Student: The target here is a BrnT family toxin from bacteria, and the binder is a minibinder of 94 residues. These are the two starting chains.
Target sequence: MPAIFDEIEWDQGNRDKCGKHGVSVDEIEYALRGLPLIVEDPSHSTQEQRFRAIGRNEAGRPIFVVFTVRQRGERFLARPLSARYMHSKEVRFYEQDQA
Starting design: DKFARELKALRDEYLTRLENYQKRIGLDPALGAEVKAELEAKANEAIATYEEIAAGLGPDQYDELYAAYLDVMFAIIDHFYNKSDKTDELLAAQ

Backbone model:
Amino acid sequence: MPAIFDEIEWDQGNRDKCGKHGVSVDEIEYALRGLPLIVEDPSHSTQEQRFRAIGRNEAGRPIFVVFTVRQRGERFLARPLSARYMHSKEVRFYEQDQA
Amino acid sequence: DKFARELKALRDEYLTRLENYQKRIGLDPALGAEVKAELEAKANEAIATYEEIAAGLGPDQYDELYAAYLDVMFAIIDHFYNKSDKTDELLAAQ
Repeated sequence: MPAIFDEIEWDQGNRDKCGKHGVSVDEIEYALRGLPLIVEDPSHSTQEQRFRAIGRNEAGRPIFVVFTVRQRGERFLARPLSARYMHSKEVRFYEQDQA
Repeated sequence: DKFARELKALRDEYLTRLENYQKRIGLDPALGAEVKAELEAKANEAIATYEEIAAGLGPDQYDELYAAYLDVMFAIIDHFYNKSDKTDELLAAQ
């Protein structure tokens, strides 16, 4: 699990939003609980910090997840907002890109 | 609308990235212009969908507005990479 959050938070609202592009909750959890590449999203950071995660499902298929981090007491919870599968050129761009 | 402005800026950024890529790999400028026009048309269609959804939402429906913004942002990015692939195909054929 990445160091910036301790757990993943789901409610009815974000389950519905994240399912729109055919990526399951289980796939999002697998991607985020692994070793995703995480990039802060500065274009939306004026009120609530947003992050982009490039991870993979169990089959190794790349997944792009947008999430926020919310503090609950001493714990930080990742709240996924949206997810989709990634194009191979897009993955290469994020993974250093120069290959 | 701030999200609409951001989507238009994203479109313009990706159009520039596609053009620069096409020049870098040496694609025929006429073919490159056609592929770029296709990307612009797809991006504009996606932005129009956002604007229709946003017009049906109240200003207090921020979560729904942001979800629509993300859907269209993803569509523009996906269109760009599809057109990058088409650029590669056209280069191989010239």
What is this target, and what does its site look like?

Tutor: BrnT is the toxin half of a bacterial toxin-antitoxin pair. The site is rich in basic side chains: K17, K20 and K89 on helices, R52 and R84 on strands, R50 in a loop. H21, H44 and H87 sit in loops among them, and F64, V66 and L81 form a greasy patch on the strands. Everything we discuss, structures and outcomes alike, is what a structure prediction model expects, and real binding may differ. The starting design has no reliably predicted placement on the target. I call the best design so far the reference.

Student: Start with K2E, near the beginning of the binder's helix 1. What does K2 do beforehand?

Tutor: Its contacts can't be read, because the starting complex isn't placed with confidence. The mutant is superior by the score and becomes the reference. E2 now hydrogen-bonds to the backbone of the target's S45. A likely reason is charge: an acid should sit more easily than a lysine near so basic a surface.

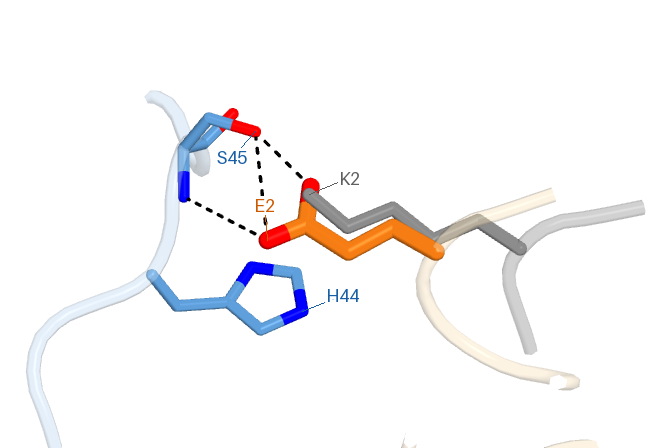
K2E in close-up, with the old side chain gray, the new one orange and the target's H44 and S45 blue. The close-ups each come from a single predicted structure, whose polar contacts are dashed; the text counts only contacts that most of the models share.

Student: At the same position, what about E2R?

Tutor: E2 holds that hydrogen bond to the S45 backbone. The mutant is predicted to bind far more weakly, so E2 stays. The model no longer settles on a placement, which leaves no new contacts to read. Arginine brings back a positive charge, probably unwelcome beside this basic site.

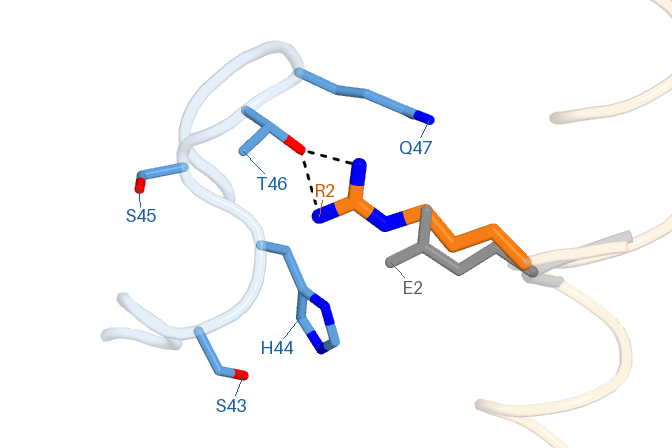
E2R in close-up, with the target's S43, H44, S45, T46 and Q47.

Student: Now helix 3, with Y81F. That removes only a hydroxyl.

Tutor: In the reference, Y81 lies against the target's H87, K89 and E90. The mutant is inferior by the score and is dropped. Its pose is uncertain, so the fate of those contacts is unknown. Since the ring remains, the lost hydroxyl is the natural suspect, though no recorded contact shows what it does.

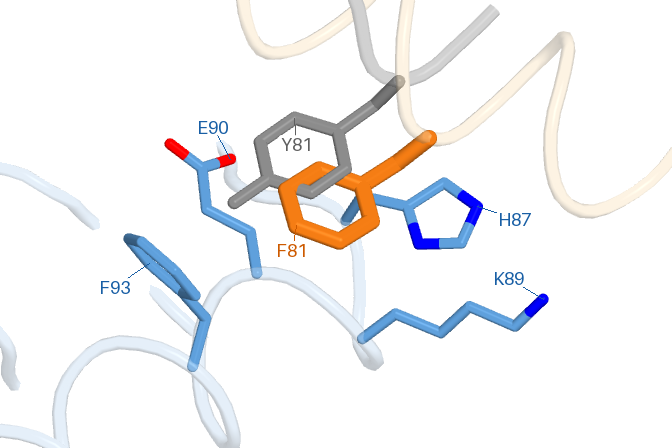
Y81F in close-up, with the target's H87, K89, E90 and F93.

Student: A67K is also on helix 3. What does A67 touch?

Tutor: The small alanine rests against the target's K17. By the score, the mutant is far inferior, and A67 is kept. No dependable pose comes with it. Placing a lysine next to a lysine probably costs through repulsion of like charges.

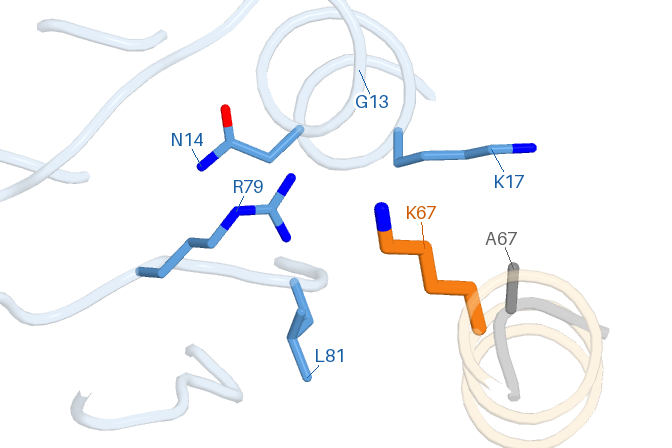
A67K in close-up, with the target's G13, N14, K17, R79 and L81.

Student: And Y69W, two residues along, exchanging one aromatic for a larger one?

Tutor: Y69 makes no lasting contact with the target. Even so, the mutant is predicted to bind far more weakly, and the reference is unchanged. The complex loses its confident placement. The contacts offer no explanation for this result.

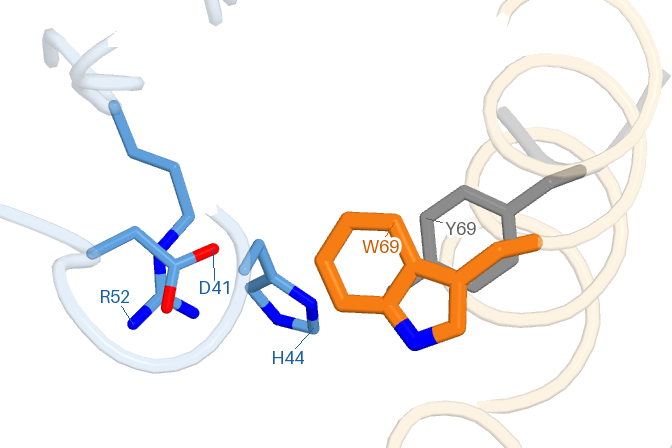
Y69W in close-up, with the target's D41, H44 and R52.

Student: Toward the end of helix 3, consider S84T. The hydroxyl is kept and a methyl added.

Tutor: S84 hydrogen-bonds to the target's K89 twice over, through its backbone and through its side chain. The mutant is far inferior by the score, so the serine stays. With the pose now unclear, neither bond can be confirmed. Because threonine keeps the hydroxyl, its extra bulk is the likelier problem.

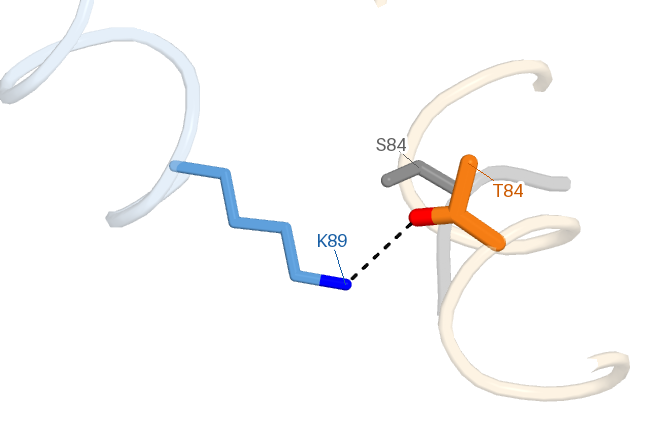
S84T in close-up, with the target's K89.

Student: Then S84N, which is polar but has an amide instead?

Tutor: The starting point is the same, with both hydrogen bonds to K89. This mutant too is predicted to bind far more weakly, and it isn't carried forward. Again the model gives no trustworthy pose. Asparagine is also larger than serine, so a need for a small side chain would fit.

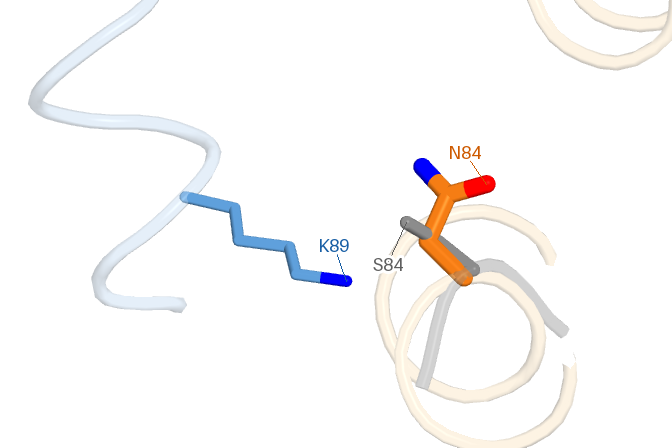
S84N in close-up, laid onto the earlier design's pose, with the target's K89.

Student: What about D71I, in the middle of helix 3?

Tutor: D71 is busy: it lies against the target's K20, forms a salt bridge with it, and hydrogen-bonds to H21. The mutant falls far below the reference by the score, and D71 is retained. Its placement is not reliable. Isoleucine has no charge to offer K20 and can't hydrogen-bond through its side chain, which probably accounts for the loss.

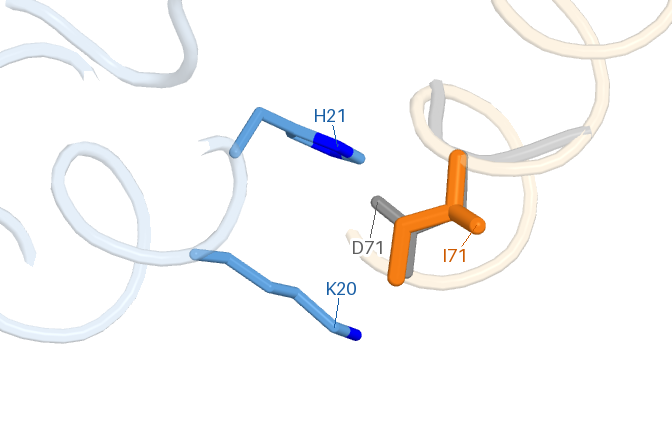
D71I in close-up, laid onto the earlier design's pose, with the target's K20 and H21.

Student: Back to helix 1 for E2P. Proline has no charge at all.

Tutor: E2 still has its hydrogen bond to the S45 backbone. The mutant is level with the reference by the score, and the reference stands. P2 makes no lasting contact with the target. So the bond from E2 seems to contribute little, and an uncharged residue appears tolerable here.

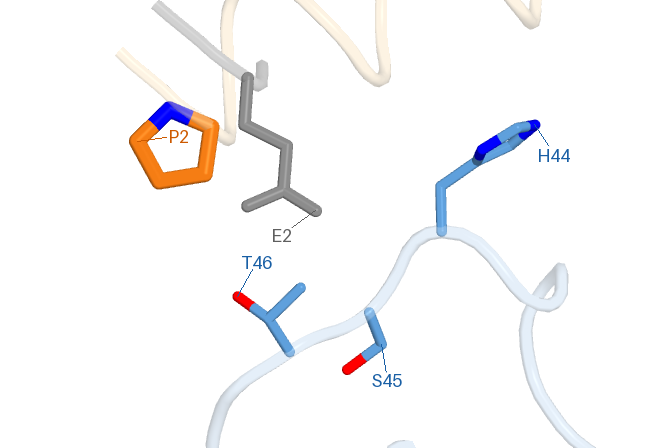
E2P in close-up, with the target's H44, S45 and T46.

Student: D63M, near the start of helix 3?

Tutor: D63 only grazes the target's K17. The mutant is predicted to bind much more weakly, so the aspartate stays. No settled pose results. Losing a negative charge near a lysine may matter, but so light a contact hardly explains so large a drop.

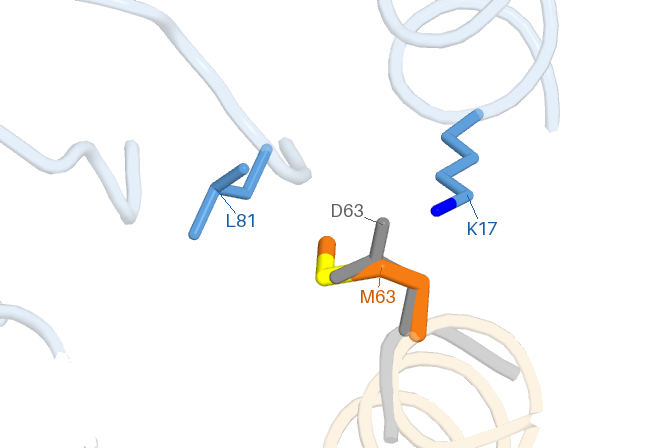
D63M in close-up, laid onto the earlier design's pose, with the target's K17 and L81.

Student: And E6R, one helical turn on from position 2?

Tutor: E6 makes only slight contact with the target's H44. By the score the mutant is far inferior, and E6 remains. The predicted complex is no longer well defined. The switch from negative to positive charge near a basic surface is the probable cause.

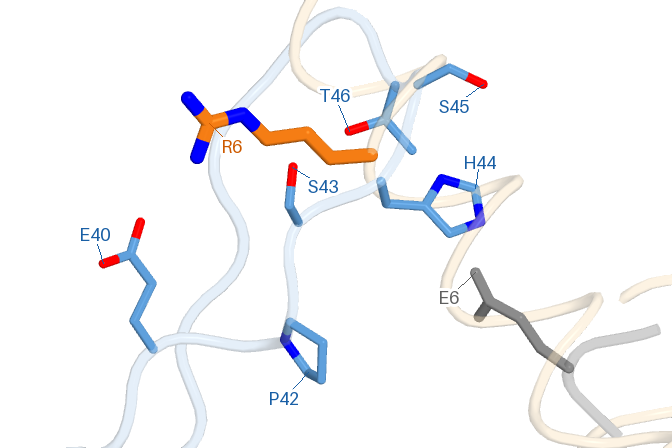
E6R in close-up, laid onto the earlier design's pose, with the target's E40, P42, S43, H44, S45 and T46.

Student: Position 67 again, this time with A67D.

Tutor: A67 rests against K17, as before. The mutant is far superior by the score and becomes the new reference, now carrying K2E and A67D. D67 keeps its place against K17 and adds a salt bridge with K20, while D71 no longer lies against K20. The gain probably comes from placing a negative charge between two target lysines.

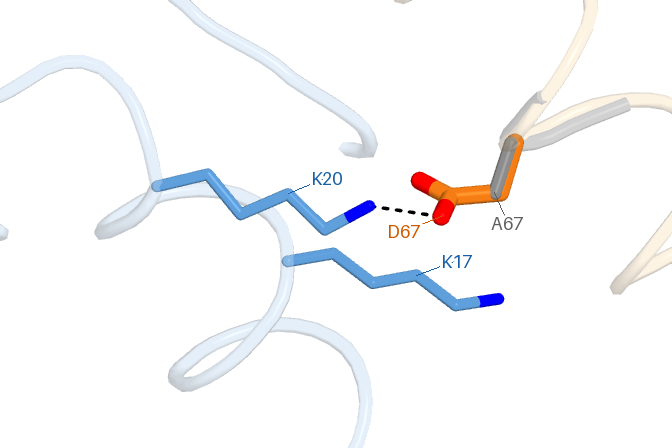
A67D in close-up, with the target's K17 and K20.

Student: L70M swaps one greasy side chain for a more flexible one. What is L70 doing?

Tutor: It lies against the target's V66. The mutant is predicted to bind more weakly, so L70 stays. M70 actually reaches more of the target, touching V66, L81 and S82. Elsewhere, though, D67 trades its salt bridge with K20 for one with K17, and D71 loses its hydrogen bond to H21. Those disturbed polar contacts may outweigh the added greasy ones.

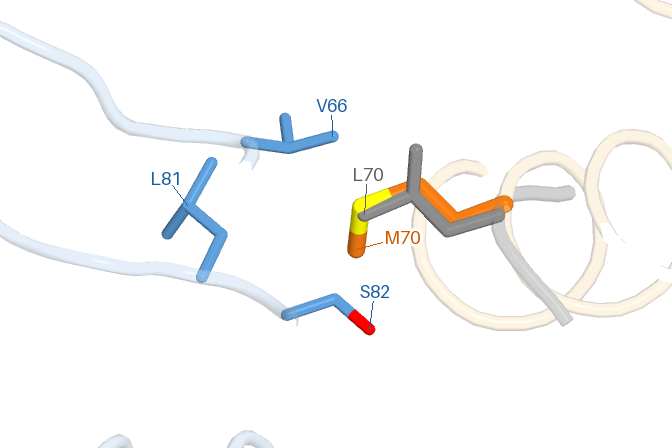
L70M in close-up, with the target's V66, L81 and S82.

Student: E2D keeps the charge but shortens the side chain. Does E2 still bond to S45?

Tutor: No, in the present reference it just brushes H44. The mutant scores about the same, and E2 is kept. D2 brushes H44 in the same way, while the binder's Y62 loses a hydrogen bond to the target's R50. With the charge unchanged and the contact so slight, a near tie is unsurprising.

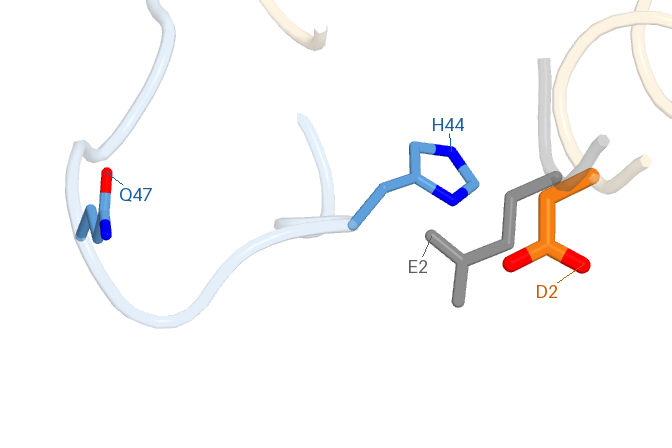
E2D in close-up, with the target's H44 and Q47.

Student: Y81F once more, now that D67 is in place?

Tutor: Y81 still lies against H87, K89 and E90. The mutant is far inferior by the score, a larger drop than in the earlier background. This time the pose is clear, and F81 touches the same three residues. The hydroxyl therefore seems to matter, but the contacts don't reveal how.

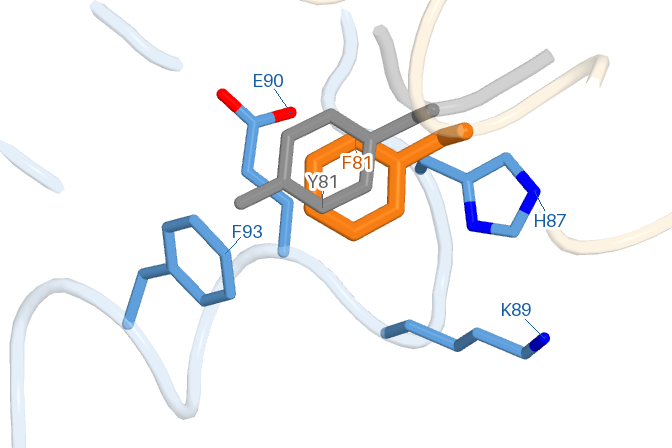
Y81F in close-up on the newer reference, with the target's H87, K89, E90 and F93.

Student: I77T, one turn before Y81, exchanges a greasy side chain for a smaller polar one.

Tutor: I77 has only a light touch on the target's R84 and E90. The mutant is superior by the score, and I77T joins the reference. T77 touches the same two residues just as lightly, while the binder's D85 now lies against H87. A polar side chain may suit these charged neighbors better, but the contacts at 77 itself don't account for the gain.

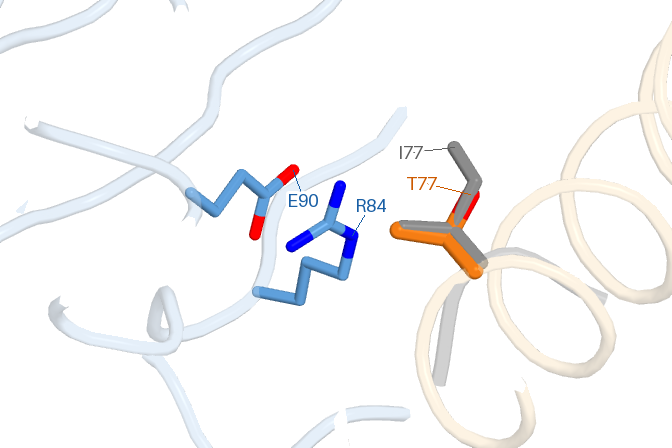
I77T in close-up, with the target's R84 and E90.

Student: Last on my list is E6D, again a shorter acid.

Tutor: E6 lightly touches S43 and H44. The mutant is on a par with the reference by the score, so E6 stays. D6 has no lasting contact with the target, while the binder's F74 now lies against A83. Keeping the negative charge may matter more here than the touch itself.

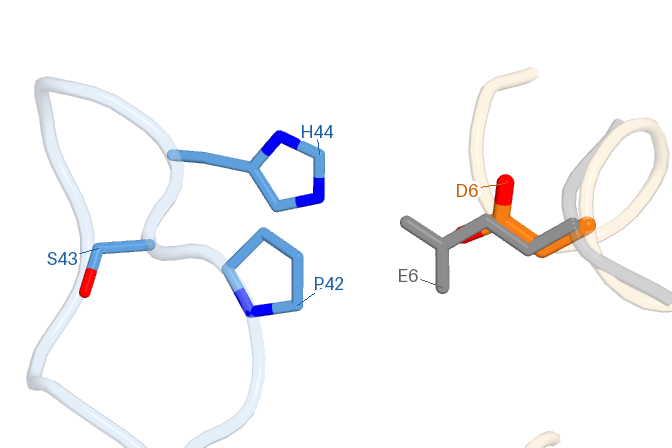
E6D in close-up, with the target's P42, S43 and H44.

Student: So which design comes out best overall?

Tutor: The one carrying K2E, A67D and I77T. It is far superior to the starting design by the score, and its predicted interface is confident.
Final design: DEFARELKALRDEYLTRLENYQKRIGLDPALGAEVKAELEAKANEAIATYEEIAAGLGPDQYDELYDAYLDVMFAITDHFYNKSDKTDELLAAQ

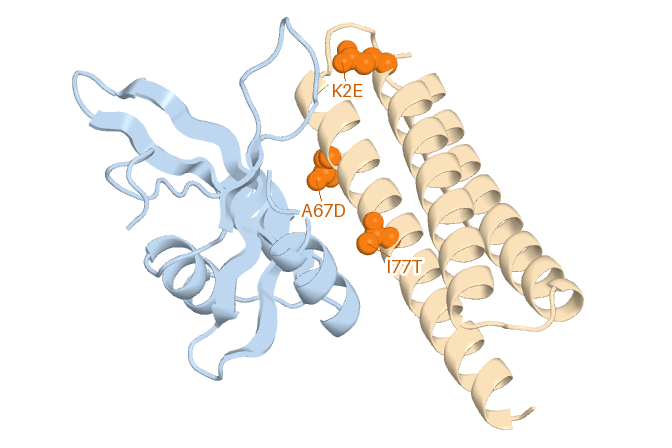
The whole final complex, with the target pale blue, the binder pale orange and the side chains that differ from the start as orange spheres.

Student: What does this target want from a binder?

Tutor: The predictions favor a helix 3 that carries most of the interface, with acids facing the target's lysines. D67 and D71 serve K17, K20 and H21; lysine at 67 and isoleucine at 71 both fare far worse. D85 and D88 meet K89, and D85 also meets H87, though neither aspartate is tested by mutation.

Between the acids, the strand patch takes greasy and aromatic side chains: Y66, L70 and F74. Only L70 is tested, and there leucine is favored over methionine, despite methionine's wider contact. Y81 should stay a tyrosine, and position 84 should stay a serine, since both larger replacements fail.

On helix 1, the thing to avoid is positive charge. At position 2, glutamate, aspartate and proline score alike while lysine and arginine do worse; at position 6, either acid will do but arginine will not. Threonine is favored over isoleucine at 77, and Y69 and D63 are best left alone, for reasons the contacts leave open.